Client: My target is an HTH bat-type domain-containing protein from Mycobacteriales, possibly just one domain of it: MGRFVFQEIGPWVVEMQWHEGNFQGGPATVFIRPIEEESPPAGGISSTVLREIDFRGASAKLHEDVGKNPVGFMEQMKQRWRDRTEPMKKLRAELANGITAEYLALLSKEYVYRVSDGQSKPVEKIAEELGKSTQTVRGHLWQARKRNLLTGSIGRKGGELTIEALTVLQRMEPPDPRRVDR

The starting binder is this nanobody: EVQLLESGGGEVQPGGSLRLSCAASGFTFSDYSMSWYRQAPGKQREWVSTISSSGTTYYAESVKGRFTISRDNAKNTLYLQMSSLRAEDTAVYYCAKSSGPSVGNSPEFKVYWGQGTLVTVKP

This is the structural model for those sequences.
Amino acid sequence: MGRFVFQEIGPWVVEMQWHEGNFQGGPATVFIRPIEEESPPAGGISSTVLREIDFRGASAKLHEDVGKNPVGFMEQMKQRWRDRTEPMKKLRAELANGITAEYLALLSKEYVYRVSDGQSKPVEKIAEELGKSTQTVRGHLWQARKRNLLTGSIGRKGGELTIEALTVLQRMEPPDPRRVDR
Amino acid sequence: EVQLLESGGGEVQPGGSLRLSCAASGFTFSDYSMSWYRQAPGKQREWVSTISSSGTTYYAESVKGRFTISRDNAKNTLYLQMSSLRAEDTAVYYCAKSSGPSVGNSPEFKVYWGQGTLVTVKP
Repeated sequence: MGRFVFQEIGPWVVEMQWHEGNFQGGPATVFIRPIEEESPPAGGISSTVLREIDFRGASAKLHEDVGKNPVGFMEQMKQRWRDRTEPMKKLRAELANGITAEYLALLSKEYVYRVSDGQSKPVEKIAEELGKSTQTVRGHLWQARKRNLLTGSIGRKGGELTIEALTVLQRMEPPDPRRVDR
Repeated sequence: EVQLLESGGGEVQPGGSLRLSCAASGFTFSDYSMSWYRQAPGKQREWVSTISSSGTTYYAESVKGRFTISRDNAKNTLYLQMSSLRAEDTAVYYCAKSSGPSVGNSPEFKVYWGQGTLVTVKP
């Protein structure tokens, strides 16, 4: 669920949007339109209008709104933390079954996620959470690559999940939660 | 309910002056930008001037230097001081309020209008 901040600059409305789960920094999109669509200002949008956009004020307004509804914001944060904890529970459970395609696919997914999220030392942190050495987890990631579950990396990047890895992960997914199956 | 009531229109000679007023109610006046629009017979409504909640003013090029927008937040009143009036300024003048700045999950922006006040500049 995205969030919008609107600013008015003379006859213009500036619509700024943040995407769900990424409310830090500037807006993802900016859209400028006449306040009254049937009466557009003569001459159209100018560079002066662009310079008057207050990005810092918009971010402050967004964060103020989140503060006024802290229950919704805290629930969102708890959901993200729960999602992080849940993958590691699955990963530990699969590791107990050995170095299987399922374990390697889950490990690769977690690694790719942490790299794309910009976390430092993602392999070391995964190893700590698994109760294994960093070298052991590096070995598992090497096996994932050899088994065509994870592509190579460029520098710090972890590569990408292969179609084979996605197939393994899809087989492991529970039924669609929107389906009532009690 | 948002209510906007314009007054001060009338007949004037070229080069003359008029002051328009807009009495506002049904919302916290000081929180919103307020605008003047005008519509000449047979023409589309056009933007004239805006004043922000902080008092920053904006003008259409056709009125710059001749019209002055102002507000009195204690009286919930918007003003347009018009001077050096010309025949092409003849129009019905409308007070307008936007929905204002907002934060949320769905974009919606609406303009509220007064009934208008007629300004006639005789040739």

How does it sit?

Consultant: Every structure and outcome here is predicted, and none is measured. Numbering runs sequentially along each chain, not by an antibody scheme.

In the binder's CDR3, S102 and G104 pair backbone to backbone with target strand residues F6 and F4, while F109 rests on target F6, E8, V13 and I35. Binder S33, S98 and G100 hydrogen-bond to target E8. In CDR2, Y58 lies against target I9 and G10 and hydrogen-bonds to target E52. The framework meets target P11, E36 and S39. This design is our first reference.

Client: What do Y58W, S106P and V111R do together?

Consultant: They give a predicted loss, with no reliable pose. Tryptophan lacks the hydroxyl that can bond to target E52, and arginine puts a charge where valine touches target I35. Either could hurt, but no mutation is isolated.

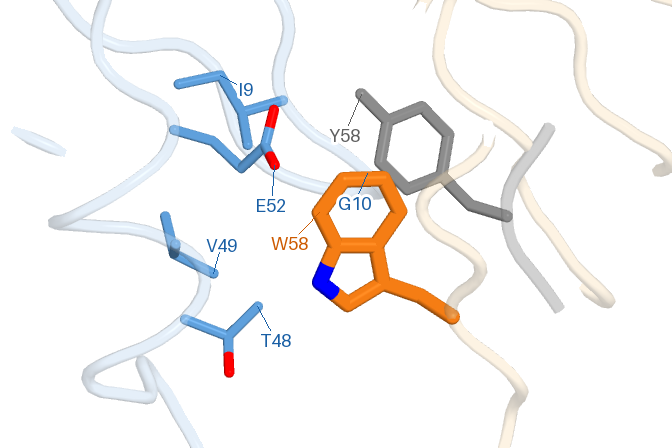
Y58W near target I9, G10 and E52, with the old side chain gray, the new one orange and target residues blue. Dashes in these pictures mark polar contacts in a single prediction; the text follows the consensus of the predictions, so the two can differ.

Client: And P101W with S102I?

Consultant: Predicted binding is about unchanged. Tryptophan reaches target V5, Q7, D54, G57, A58 and K61, and isoleucine keeps the backbone bond while leaning on target F6. Framework contacts with target S39 and E36 drop away, perhaps offsetting the additions.

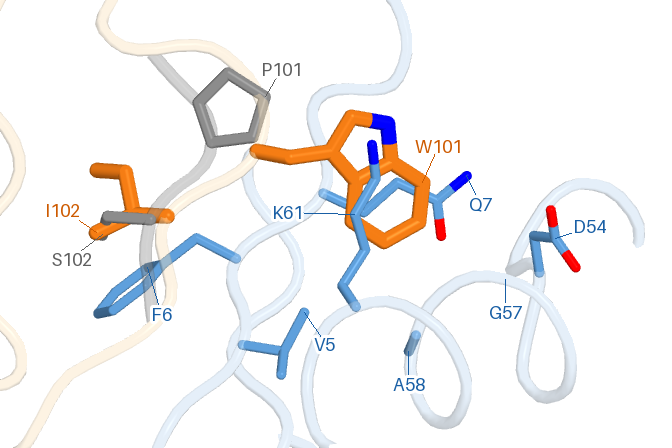
P101W and S102I with target V5, F6, Q7, D54 and K61.

Client: What about S98K and F109I?

Consultant: The variant ties with the reference in silico. Lysine forms a salt bridge with target E8 and touches target V13 and I35. Isoleucine, however, gives up the ring's contacts with target F6, E8 and I35, so the effects may cancel.

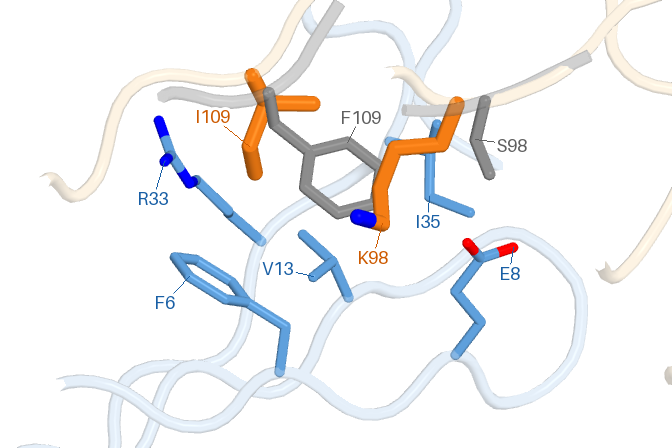
F109I and S98K among target F6, E8, V13, R33 and I35.

Client: How does P101N fare?

Consultant: It is expected to bind about as well. Asparagine meets target Q7 and bonds to the backbone of target E8, while binder P107 loses target F6. Extra contacts at 101 again bring no clear benefit.

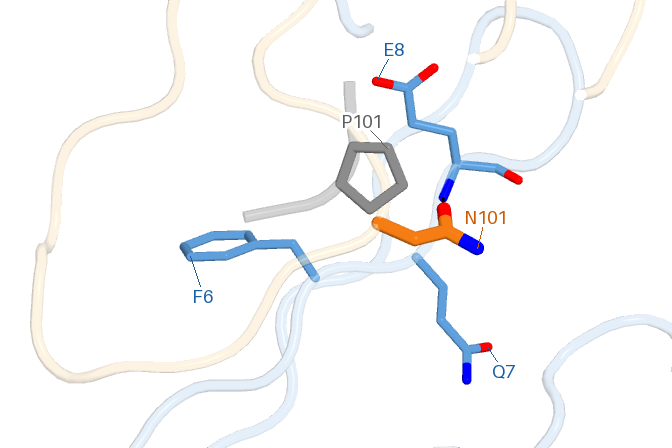
P101N beside target F6, Q7 and E8.

Client: And N105G?

Consultant: It is neutral in silico. A contact with target M1 is exchanged for a backbone hydrogen bond to target Q76, suggesting that the asparagine side chain is dispensable.

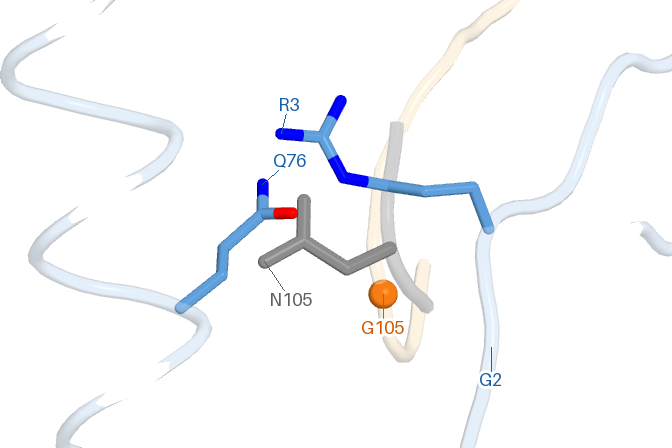
N105G near target G2, R3 and Q76, with the old binder laid onto the new pose.

Client: What happens with Y58L, S102L and S106D?

Consultant: This variant underperforms in silico and cannot be placed with confidence. Leucine cannot reproduce tyrosine's hydrogen bond to target E52, although the other mutations, near target F6 and F4, may contribute.

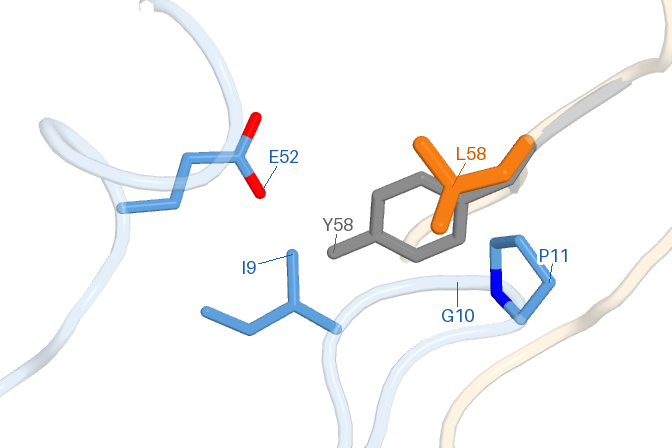
Y58L laid onto the earlier pose, near target I9, G10, P11 and E52.

Client: And Y58E alone?

Consultant: It is expected to be a weaker binder, and no dependable pose emerges. Glutamate removes the ring covering target I9 and G10 and brings a negative charge toward target E52. Lost packing and repulsion are both plausible causes.

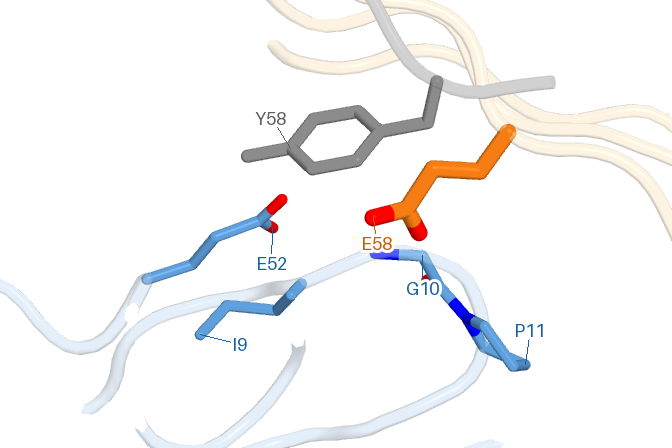
Y58E with target I9, G10, P11 and E52.

Client: What does S102T do?

Consultant: No real change is predicted, so the starting design remains the reference. The bond to target F6 survives, presumably because it uses the backbone and the added methyl group does not disturb it.

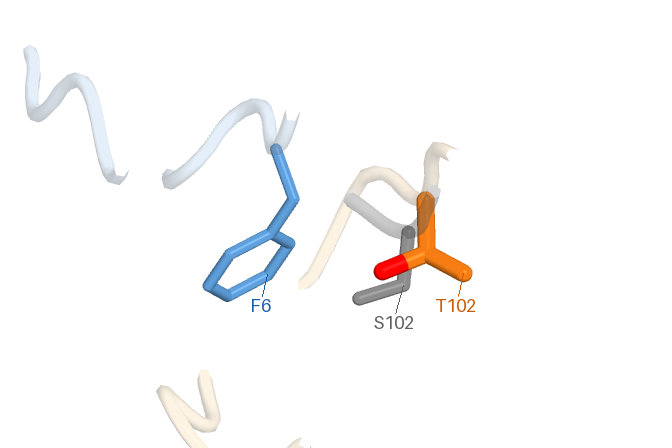
S102T next to target F6.

Client: How about G100I with E108R?

Consultant: That is a predicted gain, and the variant becomes the reference. Position 100 trades its backbone bond to target E8 for side-chain packing against target F6, E8, V13 and I35. Binder P101 also settles on target F6, though a few other CDR3 contacts lapse. Arginine only grazes target R33, so covering that largely hydrophobic patch is the likelier explanation, but neither mutation is tested alone.

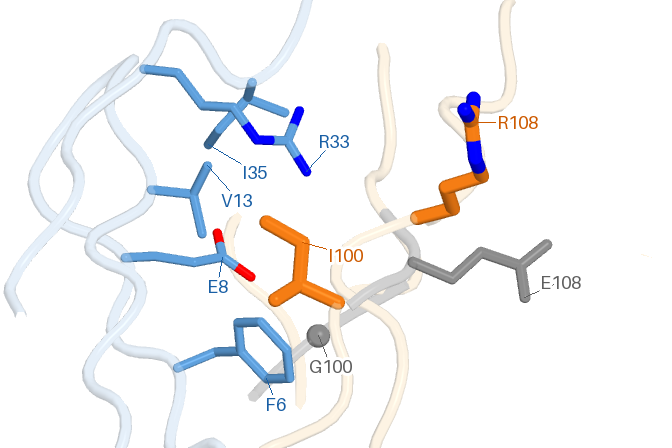
G100I and E108R with target F6, E8, V13, R33 and I35.

Client: From there, what about S33Y and G104I?

Consultant: A large predicted loss follows, without a credible pose. Both add bulk where small residues make hydrogen bonds, S33 to target E8 and G104 to the backbone of target F4. Crowding at either site could be responsible.

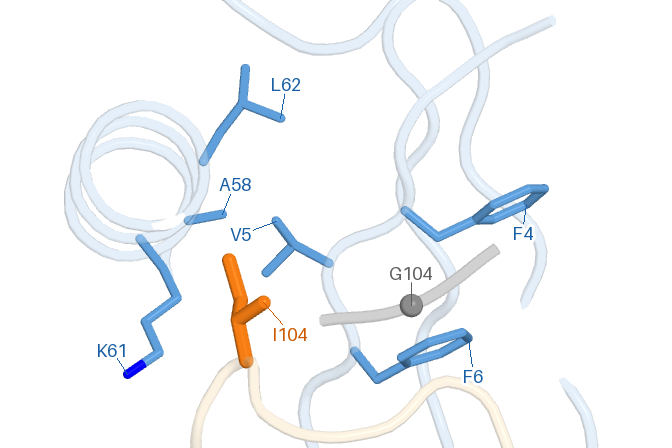
G104I laid onto the earlier pose, near target F4, V5, F6 and K61.

Client: And I100N, P101L and G104Y?

Consultant: The combination underperforms in silico, and the pose moves. Polar asparagine retains only target F6 from isoleucine's patch, and neither leucine nor tyrosine finds a lasting contact. Both backbone bonds to target F4 and F6 disappear, and binder V103 leaves target K61 and D65, suggesting that the loop has come unseated.

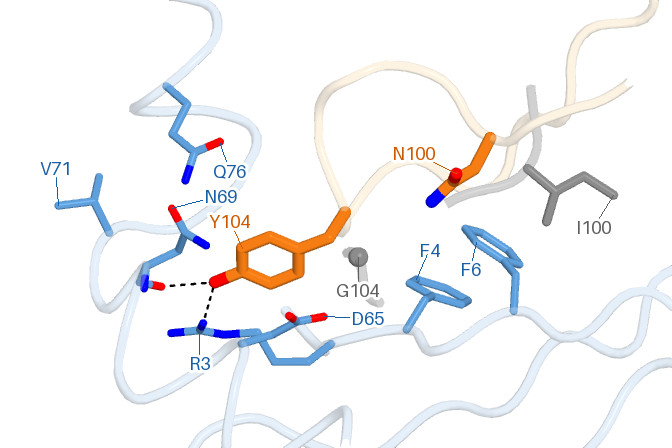
I100N and G104Y near target F4, F6 and D65, with the old binder laid onto the new pose.

Client: What comes of Y58L, S102F and G104D?

Consultant: This is expected to be a much weaker binder, with no trustworthy placement. It alters the tyrosine facing target E52 and both residues paired with the target strand, so two anchoring regions may suffer at once.

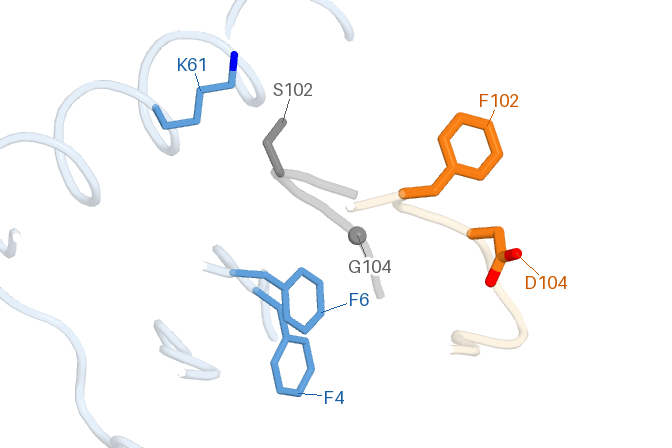
S102F and G104D laid onto the earlier pose, beside target F4, F6 and K61.

Client: And Y58W, I100G and P107G?

Consultant: The result is a predicted loss. Tryptophan still covers target I9 and G10 but loses target E52. Glycine at 100 recovers the bond to target E8 at the cost of isoleucine's packing, and position 107 lets go of target E15 and R33. Their shares cannot be separated here.

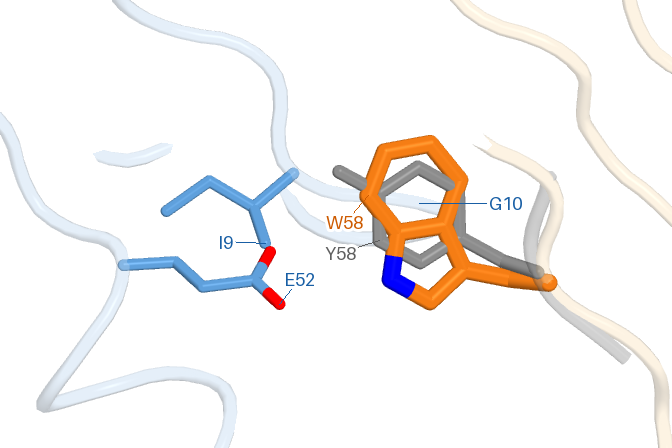
Y58W against target I9, G10 and E52.

Client: What do S99D, N105P and S106P give?

Consultant: The variant outperforms the reference in silico and replaces it. P105 meets target F73, and P106 lies against target F4 and F6. Proline rings suit aromatic surfaces and may also stiffen the loop. D99 has no persistent target contact, and binder S33 loses its bond to target E8. The credit belongs to the set.

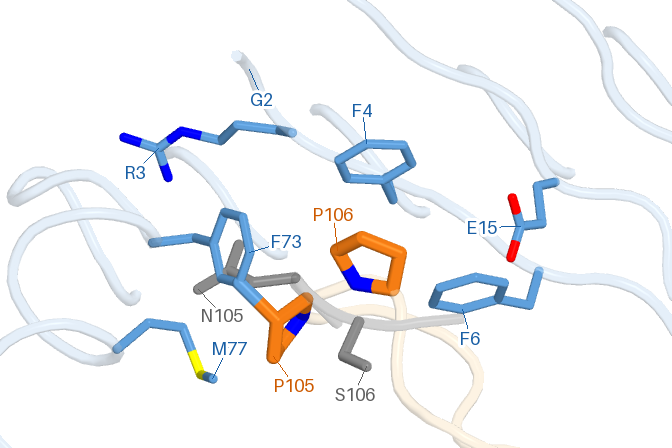
N105P and S106P with target F4, F6 and F73.

Client: And P107G by itself on that reference?

Consultant: It brings a predicted gain and is carried forward. The pose shifts and the backbone bond to target R33 persists, while position 107 loses target F6 and binder I100 loses target V13. These contacts do not explain the gain. Glycine may let the loop relax after the new prolines, which the earlier variant containing P107G lacks.

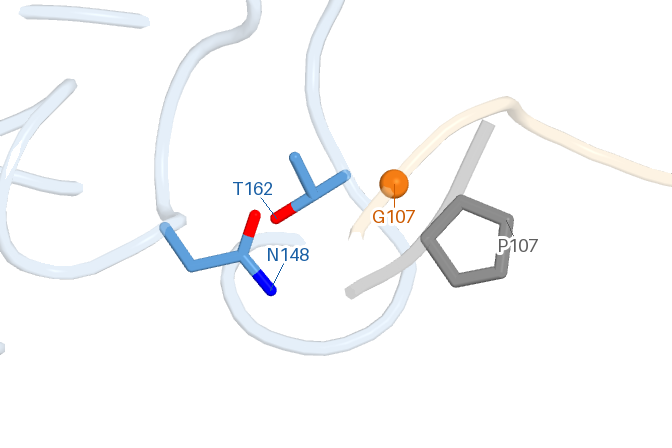
P107G with target N148 and T162, the old binder laid onto the new pose.

Client: Which design is best overall?

Consultant: The one carrying S99D, G100I, N105P, S106P, P107G and E108R. It far outperforms the start in silico, though its interface is modelled with only moderate confidence. Its sequence is: EVQLLESGGGEVQPGGSLRLSCAASGFTFSDYSMSWYRQAPGKQREWVSTISSSGTTYYAESVKGRFTISRDNAKNTLYLQMSSLRAEDTAVYYCAKSDIPSVGPPGRFKVYWGQGTLVTVKP

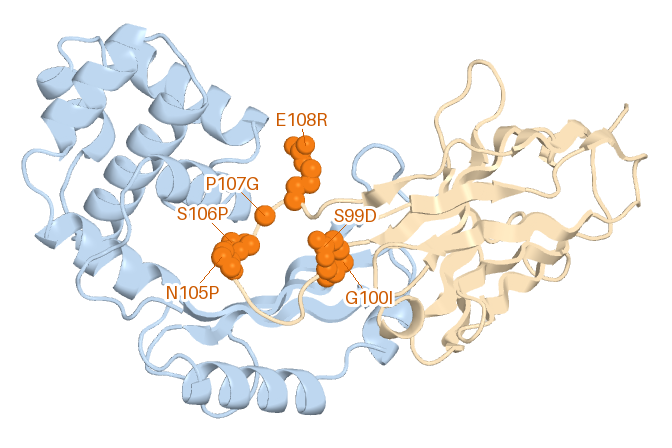
The final complex, with the target pale blue, the binder pale orange and side chains that differ from the start as orange spheres.

Client: So what does this target want from a binder?

Consultant: The predictions favor tyrosine at 58, offering a ring to target I9 and G10 and a hydrogen bond to target E52. They also favor backbone pairing with target F6 and F4, through a fairly tolerant position 102 and glycine at 104.

Around that pairing, they favor nonpolar side chains: I100 against target E8 and I35, F109 on target F6 and V13, P105 on target I163 and L166, and P106 on target F4, followed by a flexible G107. In the final model, R108 adds a salt bridge to target E37, V103 rests on target K61 and D65, and the framework holds target P11, E36, E38 and S39.

They argue against replacing Y58 and, on the evidence of combined mutations only, against enlarging G104 or making I100 small or polar. Added contacts alone, as at 101, do not ensure stronger predicted binding.